The target is a bacterial protein containing a cupin 2 conserved barrel domain. Its binding site is a largely hydrophobic face of β-strands bordered by loops.

Target sequence: MKHHKLDEMVKGWFVGAFVPSCLATDQCEVAIKRYAVGEKEDQHHHKVATEITAIVSGRVMMFEREWQAGDIITIEPGEATSFEALDNSVTVVVKMPSVAGDKYTGLAG

Starting design, a 68-residue minibinder: NAAASASEGPSSPAGIARRAQRRRVRAAIRQVQRIAQRWLRQARGDPDWRRELRLAIQVIRGIIRQLQ

Computed backbone of the complex, before any changes:
């Protein structure tokens, strides 16, 4: 039996091909992310991984639209978005597969 | 000219790979659910965070269903 706290993880990522993690695997990455209102992530895209972002609570801006609890956004490789928490928010994120270095700043060329 | 490296599995490699991936993802998500239940116990005194964790577990279960 292993034990970790979520606040020990980097940006809420606790499963995937990285350290620290609760479960190392190259098949997926999983995060539970807490945001204070106003927190942002710069526009980025992936070239390999598909990302599923589910809004658990709060309100967020992605793809120039507001999303709220219950919304699930699938982000295909090459699609780019920034992120902003419009309220205190919690998200679940799953990326498949887990690929080191697959995060690129800005739009896909 | 060495193009003939025998790397393929015996039948439907893409089908076998997809089923294996789904099994591994389901196993990982079951462990996520166990970890999150442990975090719920540790979040005593923070009812907003406990509520959000319960909802997050439900969302993870929903993602598992979509992968099946």
């Amino acid at each position: 039996m292993k034990h970790h706290k979520l606040d020990e993880m980097v940006k809420g990522w606790f499963v995937g091909a990285f350290v620290p993690s609760c479960l190392a695997t190259d098949q997926c990455e999983v995060a539970i992310k807490r945001y204070a209102v106003g927190e942002k992530e710069d526009q980025h895209h992936h070239k390999v991984a598909t990302e599923i972002t589910a809004i658990v609570s709060g309100r967020v801006m992605m793809f120039e639209r507001e999303w709220q609890a219950g919304d699930i956004i699938t982000i295909e490789p090459g699609e780019a978005t920034s992120f902003e928490a419009l309220d205190n928010s919690v998200t679940v994120v799953v990326k498949m597969p887990s690929v080191a270095g697959d995060k690129y700043t800005g739009l896909a060329g | 000219n060495a193009a003939a490296s025998a790397s393929e599995g015996p039948s439907s490699p893409a089908g076998i790979a997809r089923r294996a991936q789904r099994r591994r993802v389901r196993a990982a998500i079951r462990q996520v659910q166990r970890i999150a239940q442990r975090w719920l116990r540790q979040a005593r005194g923070d009812p907003d965070w406990r509520r959000e964790l319960r909802l997050a577990i439900q969302v993870i279960r929903g993602i598992i269903r979509q992968l099946q």

Binder helix 1 lies mostly against the target's loop residues, including F14, C22 and Q27. Helix 2 covers the target's strands at I52, V56, V90, V92, V94 and M96. However plausible they look, all structures and binding effects here are predictions, not measurements. Each trial makes one substitution in the working design, the best variant up to that point.

## Trial 1: I63→Q

Binder I63, on helix 2, rests against target I52 and V94. With glutamine there, the variant is a poorer predicted binder and is set aside. It has no reliable modelled pose, but a polar amide probably sits badly among these hydrocarbon side chains.

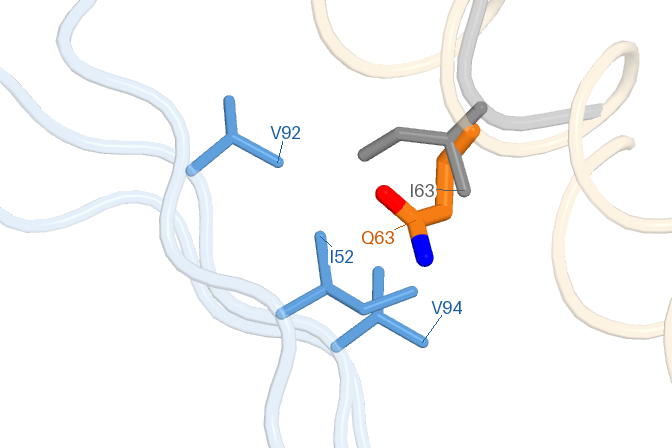
I63→Q laid onto the earlier design's pose, with the old side chain gray, the new one orange, and target I52, V92 and V94 blue. The close-ups each come from a single predicted structure, whose polar contacts are dashed; the text follows the consensus of the predictions, so the two can differ.

## Trial 2: Q66→V

Valine replaces binder Q66, a helix 2 residue that only grazes target I72. The result is a poorer predicted binder, so glutamine stays. The variant cannot be placed with confidence, and the faint original contact does not explain the loss.

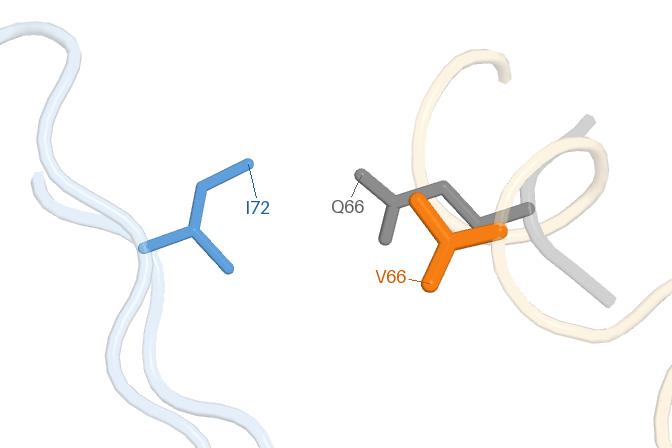
Q66→V beside target I72.

## Trial 3: L55→Y

Binder L55, which leans on target V56 from helix 2, becomes tyrosine. This gives a poorer predicted binder, and the substitution is dropped. The new contacts are uncertain, though the aromatic ring may be too bulky for the space over V56.

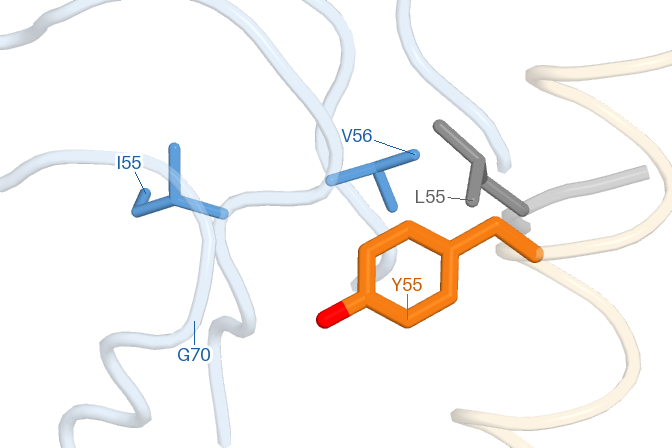
L55→Y with target I55, V56 and G70.

## Trial 4: W49→E

On helix 2, binder W49 lies against target L6 and R34. The glutamate variant is a poorer predicted binder and is not kept. No dependable pose emerges. Glutamate could in principle pair with R34, but putting a charge beside the nonpolar L6 probably costs more than it returns.

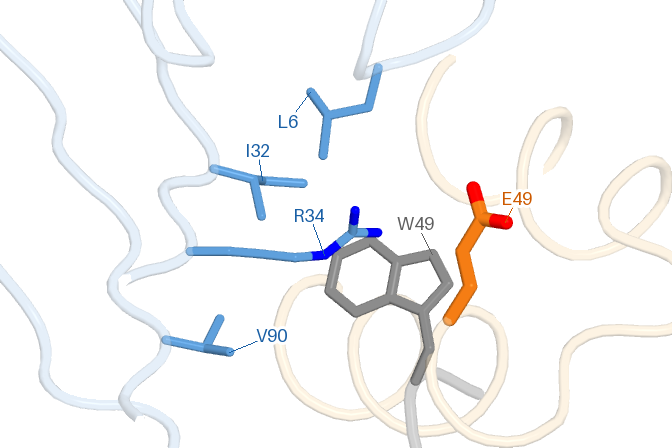
W49→E with target L6, I32, R34 and V90.

## Trial 5: I63→V

Valine shortens binder I63 by one carbon where it meets target I52 and V94. It makes a poorer predicted binder, so isoleucine remains. The pose is unresolved, but together with the glutamine result this suggests that the position needs reach as well as hydrophobicity.

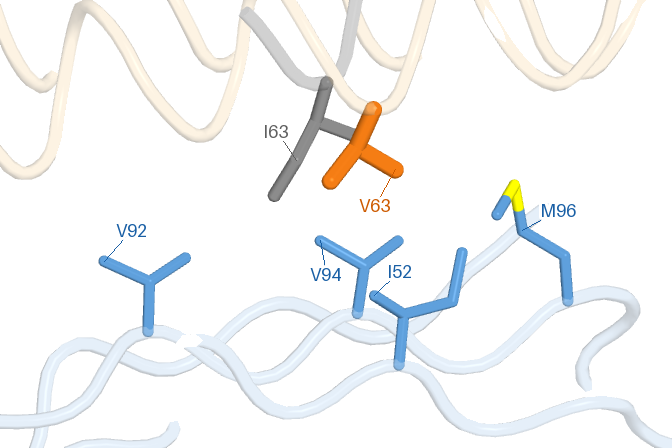
I63→V among target I52, V92, V94 and M96.

## Trial 6: L67→A

Binder L67, touching target M96 at the end of helix 2, is cut back to alanine. Predicted binding is about the same, and the working design keeps leucine. Alanine still contacts M96, which may be why the longer side chain is dispensable.

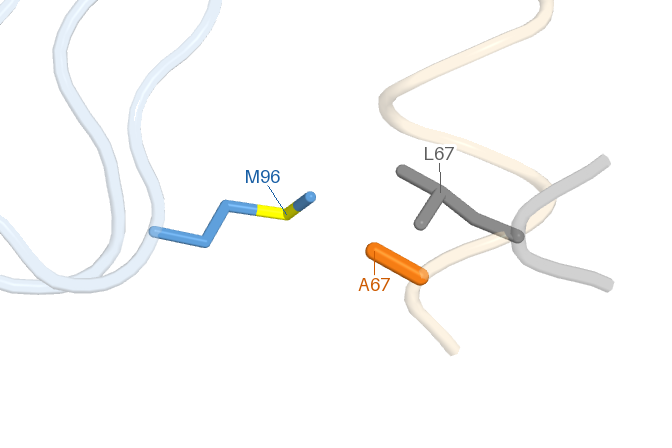
L67→A next to target M96.

## Trial 7: L55→V

Valine takes the place of binder L55 against target V56. The variant is a better predicted binder and becomes the working design. V55 holds the V56 contact, while binder L67 gains one with target I52. Given the tyrosine result, a compact side chain here may let helix 2 settle more comfortably on the strands.

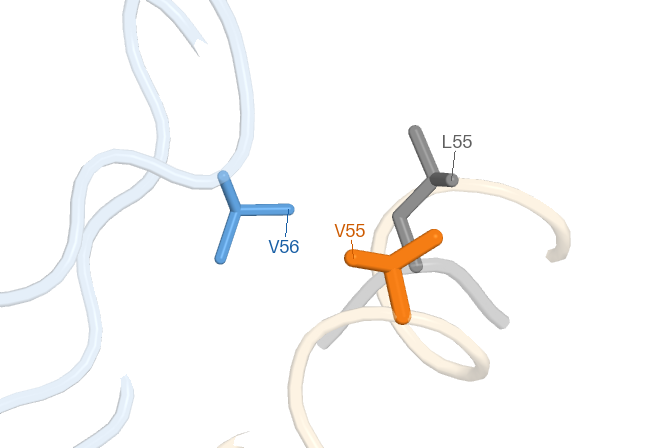
L55→V next to target V56.

## Trial 8: I29→L

Binder I29, on helix 1, has no consistent contact with the target. Its isomer leucine yields a better predicted binder and is carried forward.

L29 reaches target V94. Binder V32 picks up target V15 and V30, and binder W49 trades target V90 for I32. Binder A56 and I60 lose target I32 and V30, respectively. Moving the branch point outward seems to bring this side chain onto the hydrophobic face and redistribute packing along both helices.

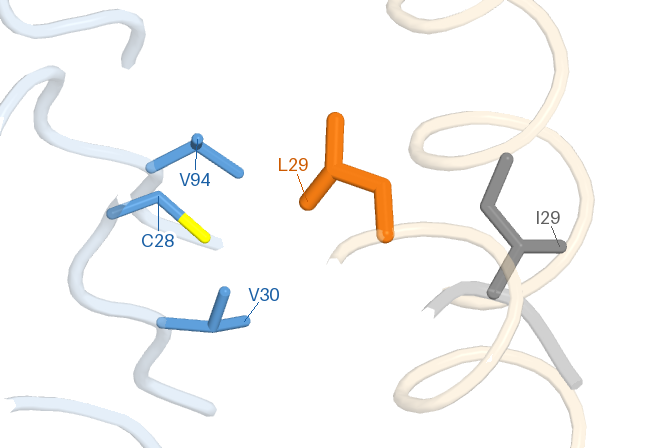
I29→L with target C28, V30 and V94.

## Trial 9: W49→R

Binder W49, now in contact with target L6, I32 and R34, becomes arginine. This is a far poorer predicted binder, and tryptophan stays. There is no trustworthy pose to inspect. Arginine probably brings charge onto a nonpolar patch, as glutamate would, and may also repel R34.

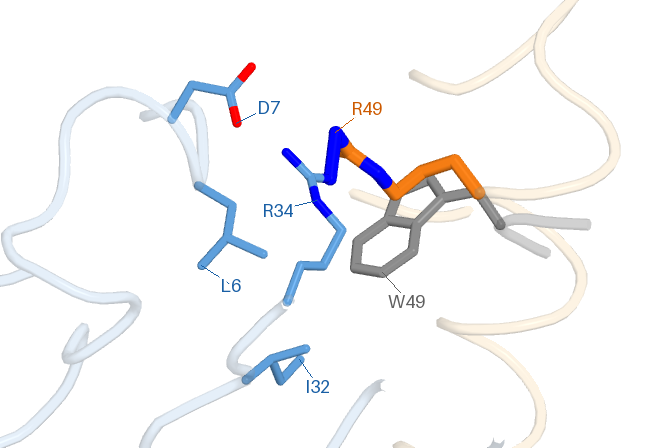
W49→R with target L6, D7, I32 and R34.

## Trial 10: V25→Q

On helix 1, binder V25 touches target Q27 and M96. Glutamine gives a better predicted binder and enters the working design.

Of those partners, Q25 keeps only Q27. Binder A28, A56 and I63 gain contacts with target Q27, V92 and M96, respectively. Hydrogen bonds from binder R24 to target Q27 and from binder E52 to target S57 disappear, as does binder V59's contact with target V92. A polar side chain may suit this loop edge, and glutamine favors a helix more than valine does, but the mixed changes leave the cause open.

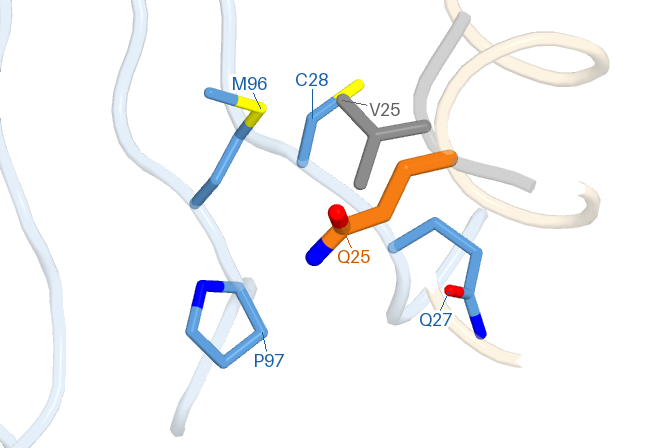
V25→Q with target Q27, C28, M96 and P97.

## Trial 11: L53→M

Methionine replaces binder L53, which just brushes target I32 from helix 2. The variant is a poorer predicted binder and is discarded. M53 makes fuller contact with I32 and binder Q25 reaches target M96, while binder A56 loses target V92. That loss, or the cost of ordering a flexible side chain, may outweigh the gains.

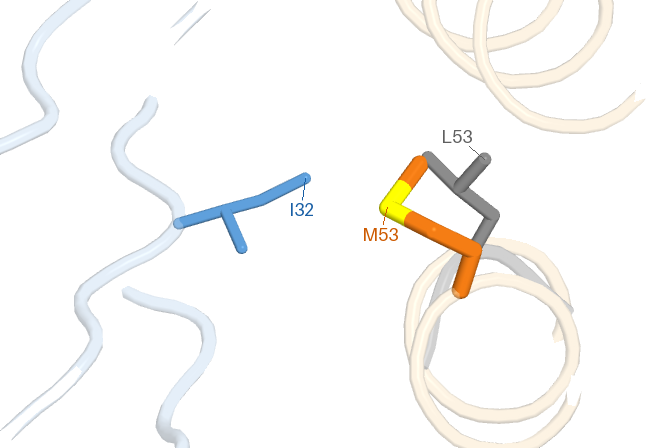
L53→M beside target I32.

## Trial 12: W49→L

Leucine stands in for binder W49 over target L6, I32 and R34. The two designs are comparable predicted binders, so tryptophan is retained. L49 only skims L6 and R34, binder E52 gains target I32, and binder V59 loses target A54. Set beside glutamate and arginine, leucine suggests that staying nonpolar matters more here than having a large ring.

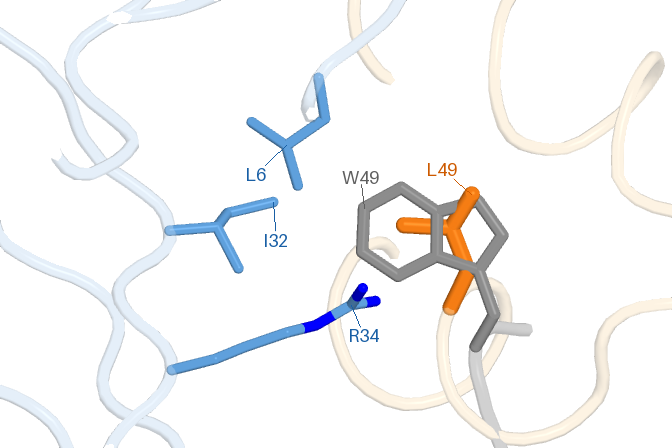
W49→L with target L6, I32 and R34.

## Trial 13: R24→P

Binder R24, against target Q27 on helix 1, becomes proline. Predicted binding is essentially unchanged, and arginine stays. The pose shifts, but P24 still meets Q27, and binder Q25 gains target M96. The arginine's charge appears to contribute little in this design.

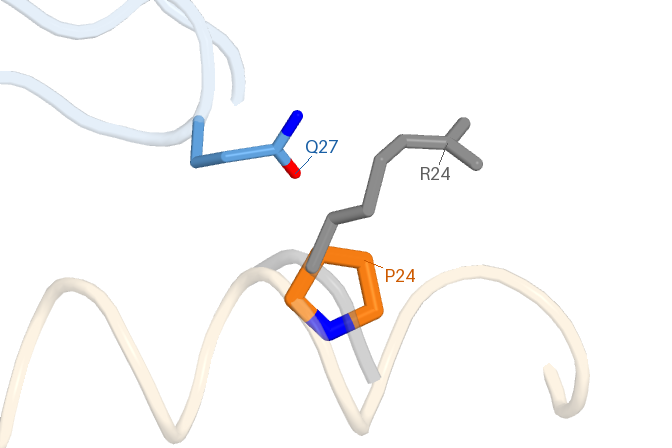
R24→P beside target Q27.

## Trial 14: Q25→Y

Tyrosine replaces binder Q25, whose partner is target Q27. A poorer predicted binder results, leaving the working design as it is. Y25 spreads across target Q27, M96 and P97, so wider contact is not enough. A large ring may suit this edge less well than a polar amide.

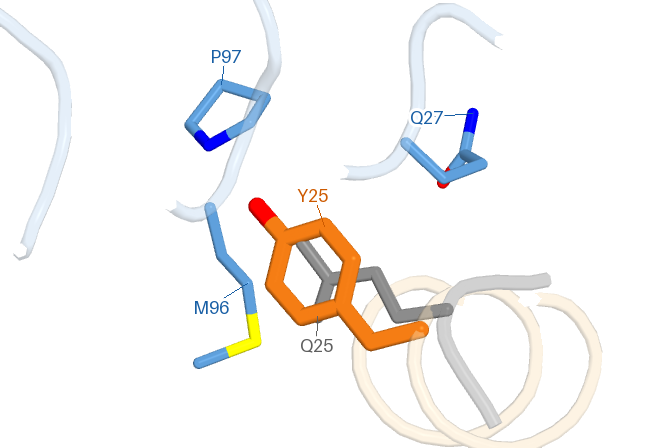
Q25→Y with target Q27, M96 and P97.

## Trial 15: I35→V

Binder I35, on helix 1, sits against target F14 and C22. Trimming it to valine makes a poorer predicted binder, which is not kept. V35 retains F14 but no longer reaches C22, so the shorter side chain probably fills this space less well.

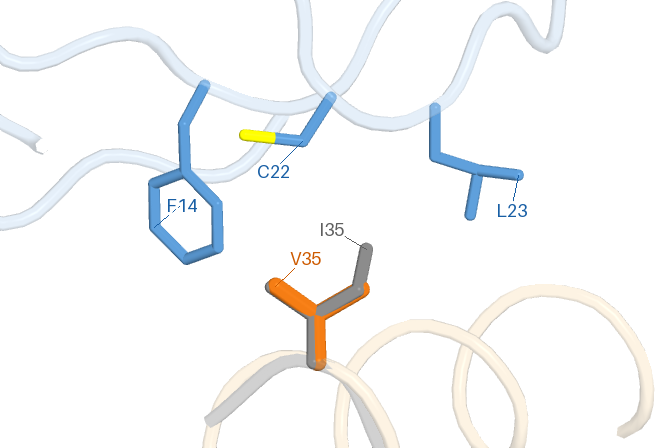
I35→V with target F14, C22 and L23.

## Trial 16: Q25→L

Binder Q25, beside target Q27, becomes leucine. The variant is a poorer predicted binder, so glutamine remains. L25 touches target Q27, C28 and M96 and makes a backbone hydrogen bond to Q27. However, binder W39 loses target L6, and binder V59 loses target A54. Valine, tyrosine and leucine all trail glutamine, which points to a preference for a flexible polar residue.

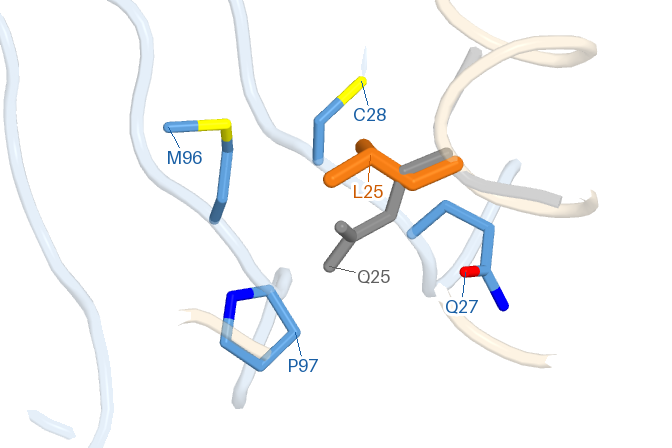
Q25→L with target Q27, C28, M96 and P97.

## Trial 17: A36→Y

Binder A36, on helix 1, makes no lasting target contact. With tyrosine there, the variant is a better predicted binder and becomes the working design.

Y36 lies against target F14 and I32, and binder Q25 gains target M96. Binder I35 draws back from target F14 and C22, and binder W39 loses its hydrogen bond to the backbone of target H4. The ring probably fills hydrophobic space that alanine leaves empty, repaying those losses.

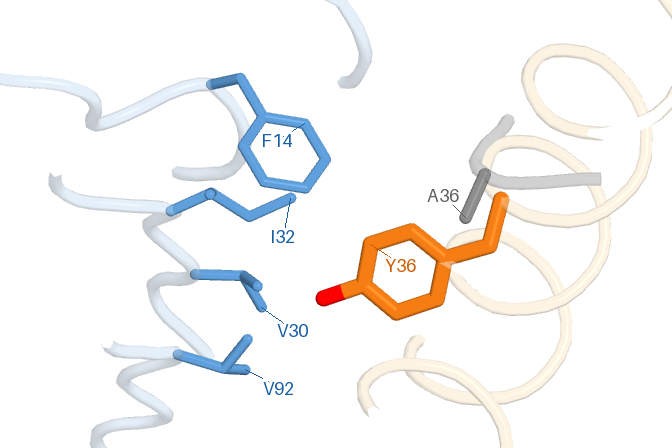
A36→Y with target F14, V30, I32 and V92.

## Trial 18: I35→K

Lysine replaces binder I35, now only in light contact with target F14, C22 and L23. The result is a far poorer predicted binder, and isoleucine stays.

K35 rests on target F14. Binder Q25 and W49 regain target Q27 and R34, respectively, while binder A28 loses Q27. Binder E52 exchanges its salt bridge with R34 for a hydrogen bond to target S57. The likely cost is a charge partly buried among nonpolar residues, even though isoleucine hardly engages them.

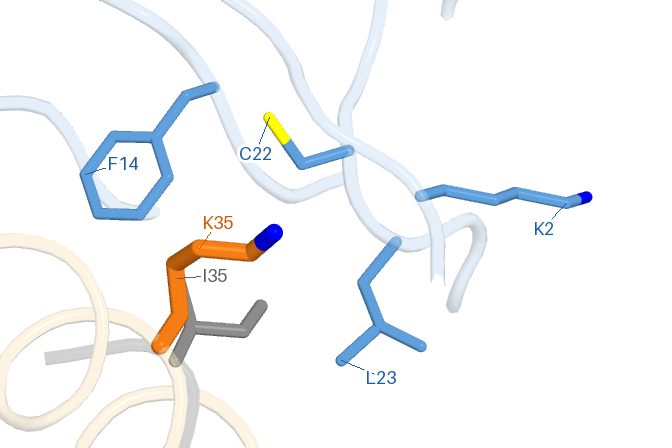
I35→K with target K2, F14, C22 and L23.

## The final design and the target's preferences

The best design comes from trial 17 and carries V25→Q, I29→L, A36→Y and L55→V. It is a far better predicted binder than the start, and its interface is modelled with confidence.

Final sequence: NAAASASEGPSSPAGIARRAQRRRQRAALRQVQRIYQRWLRQARGDPDWRRELRVAIQVIRGIIRQLQ

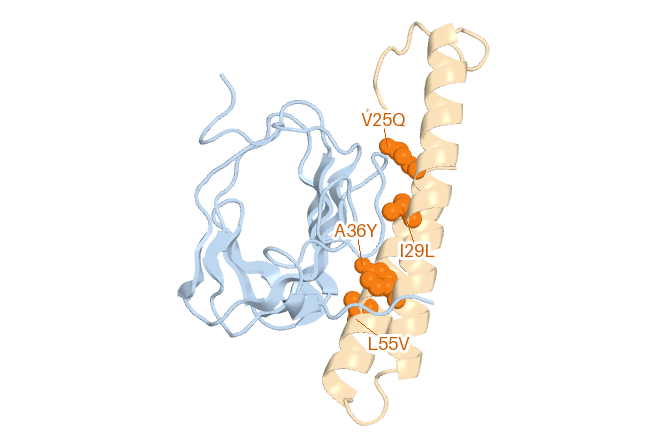
The whole final complex, with the target pale blue, the binder pale orange and the side chains that differ from the start as orange spheres.

The predictions favor two helices presenting a hydrophobic face, with each side chain sized to its spot. On helix 1, binder V32 meets target F14, V15 and V30, while binder Y36 and W39 both bring rings against F14. Leucine is preferred to isoleucine at binder position 29, where it ends up against target C28, and isoleucine to valine at 35. At the edge near target Q27 and M96, binder position 25 does best with glutamine.

On helix 2, the predictions favor a compact valine at 55 over target V56, isoleucine at 63 over target I52, V94 and M96, and a nonpolar residue at 49 near target L6. Binder E52 adds a salt bridge to target R34, though no trial tests it directly. Binder L53 and Q66 outperform the one alternative tried at each, whereas positions 24 and 67 tolerate theirs.

The changes to avoid in the binder are charge at 35 or 49, a polar or shorter residue at 63, an aromatic ring at 55 and hydrophobic bulk at 25. Extra contacts alone do not make a better predicted binder, since each side chain also has to match the size and polarity of its surroundings.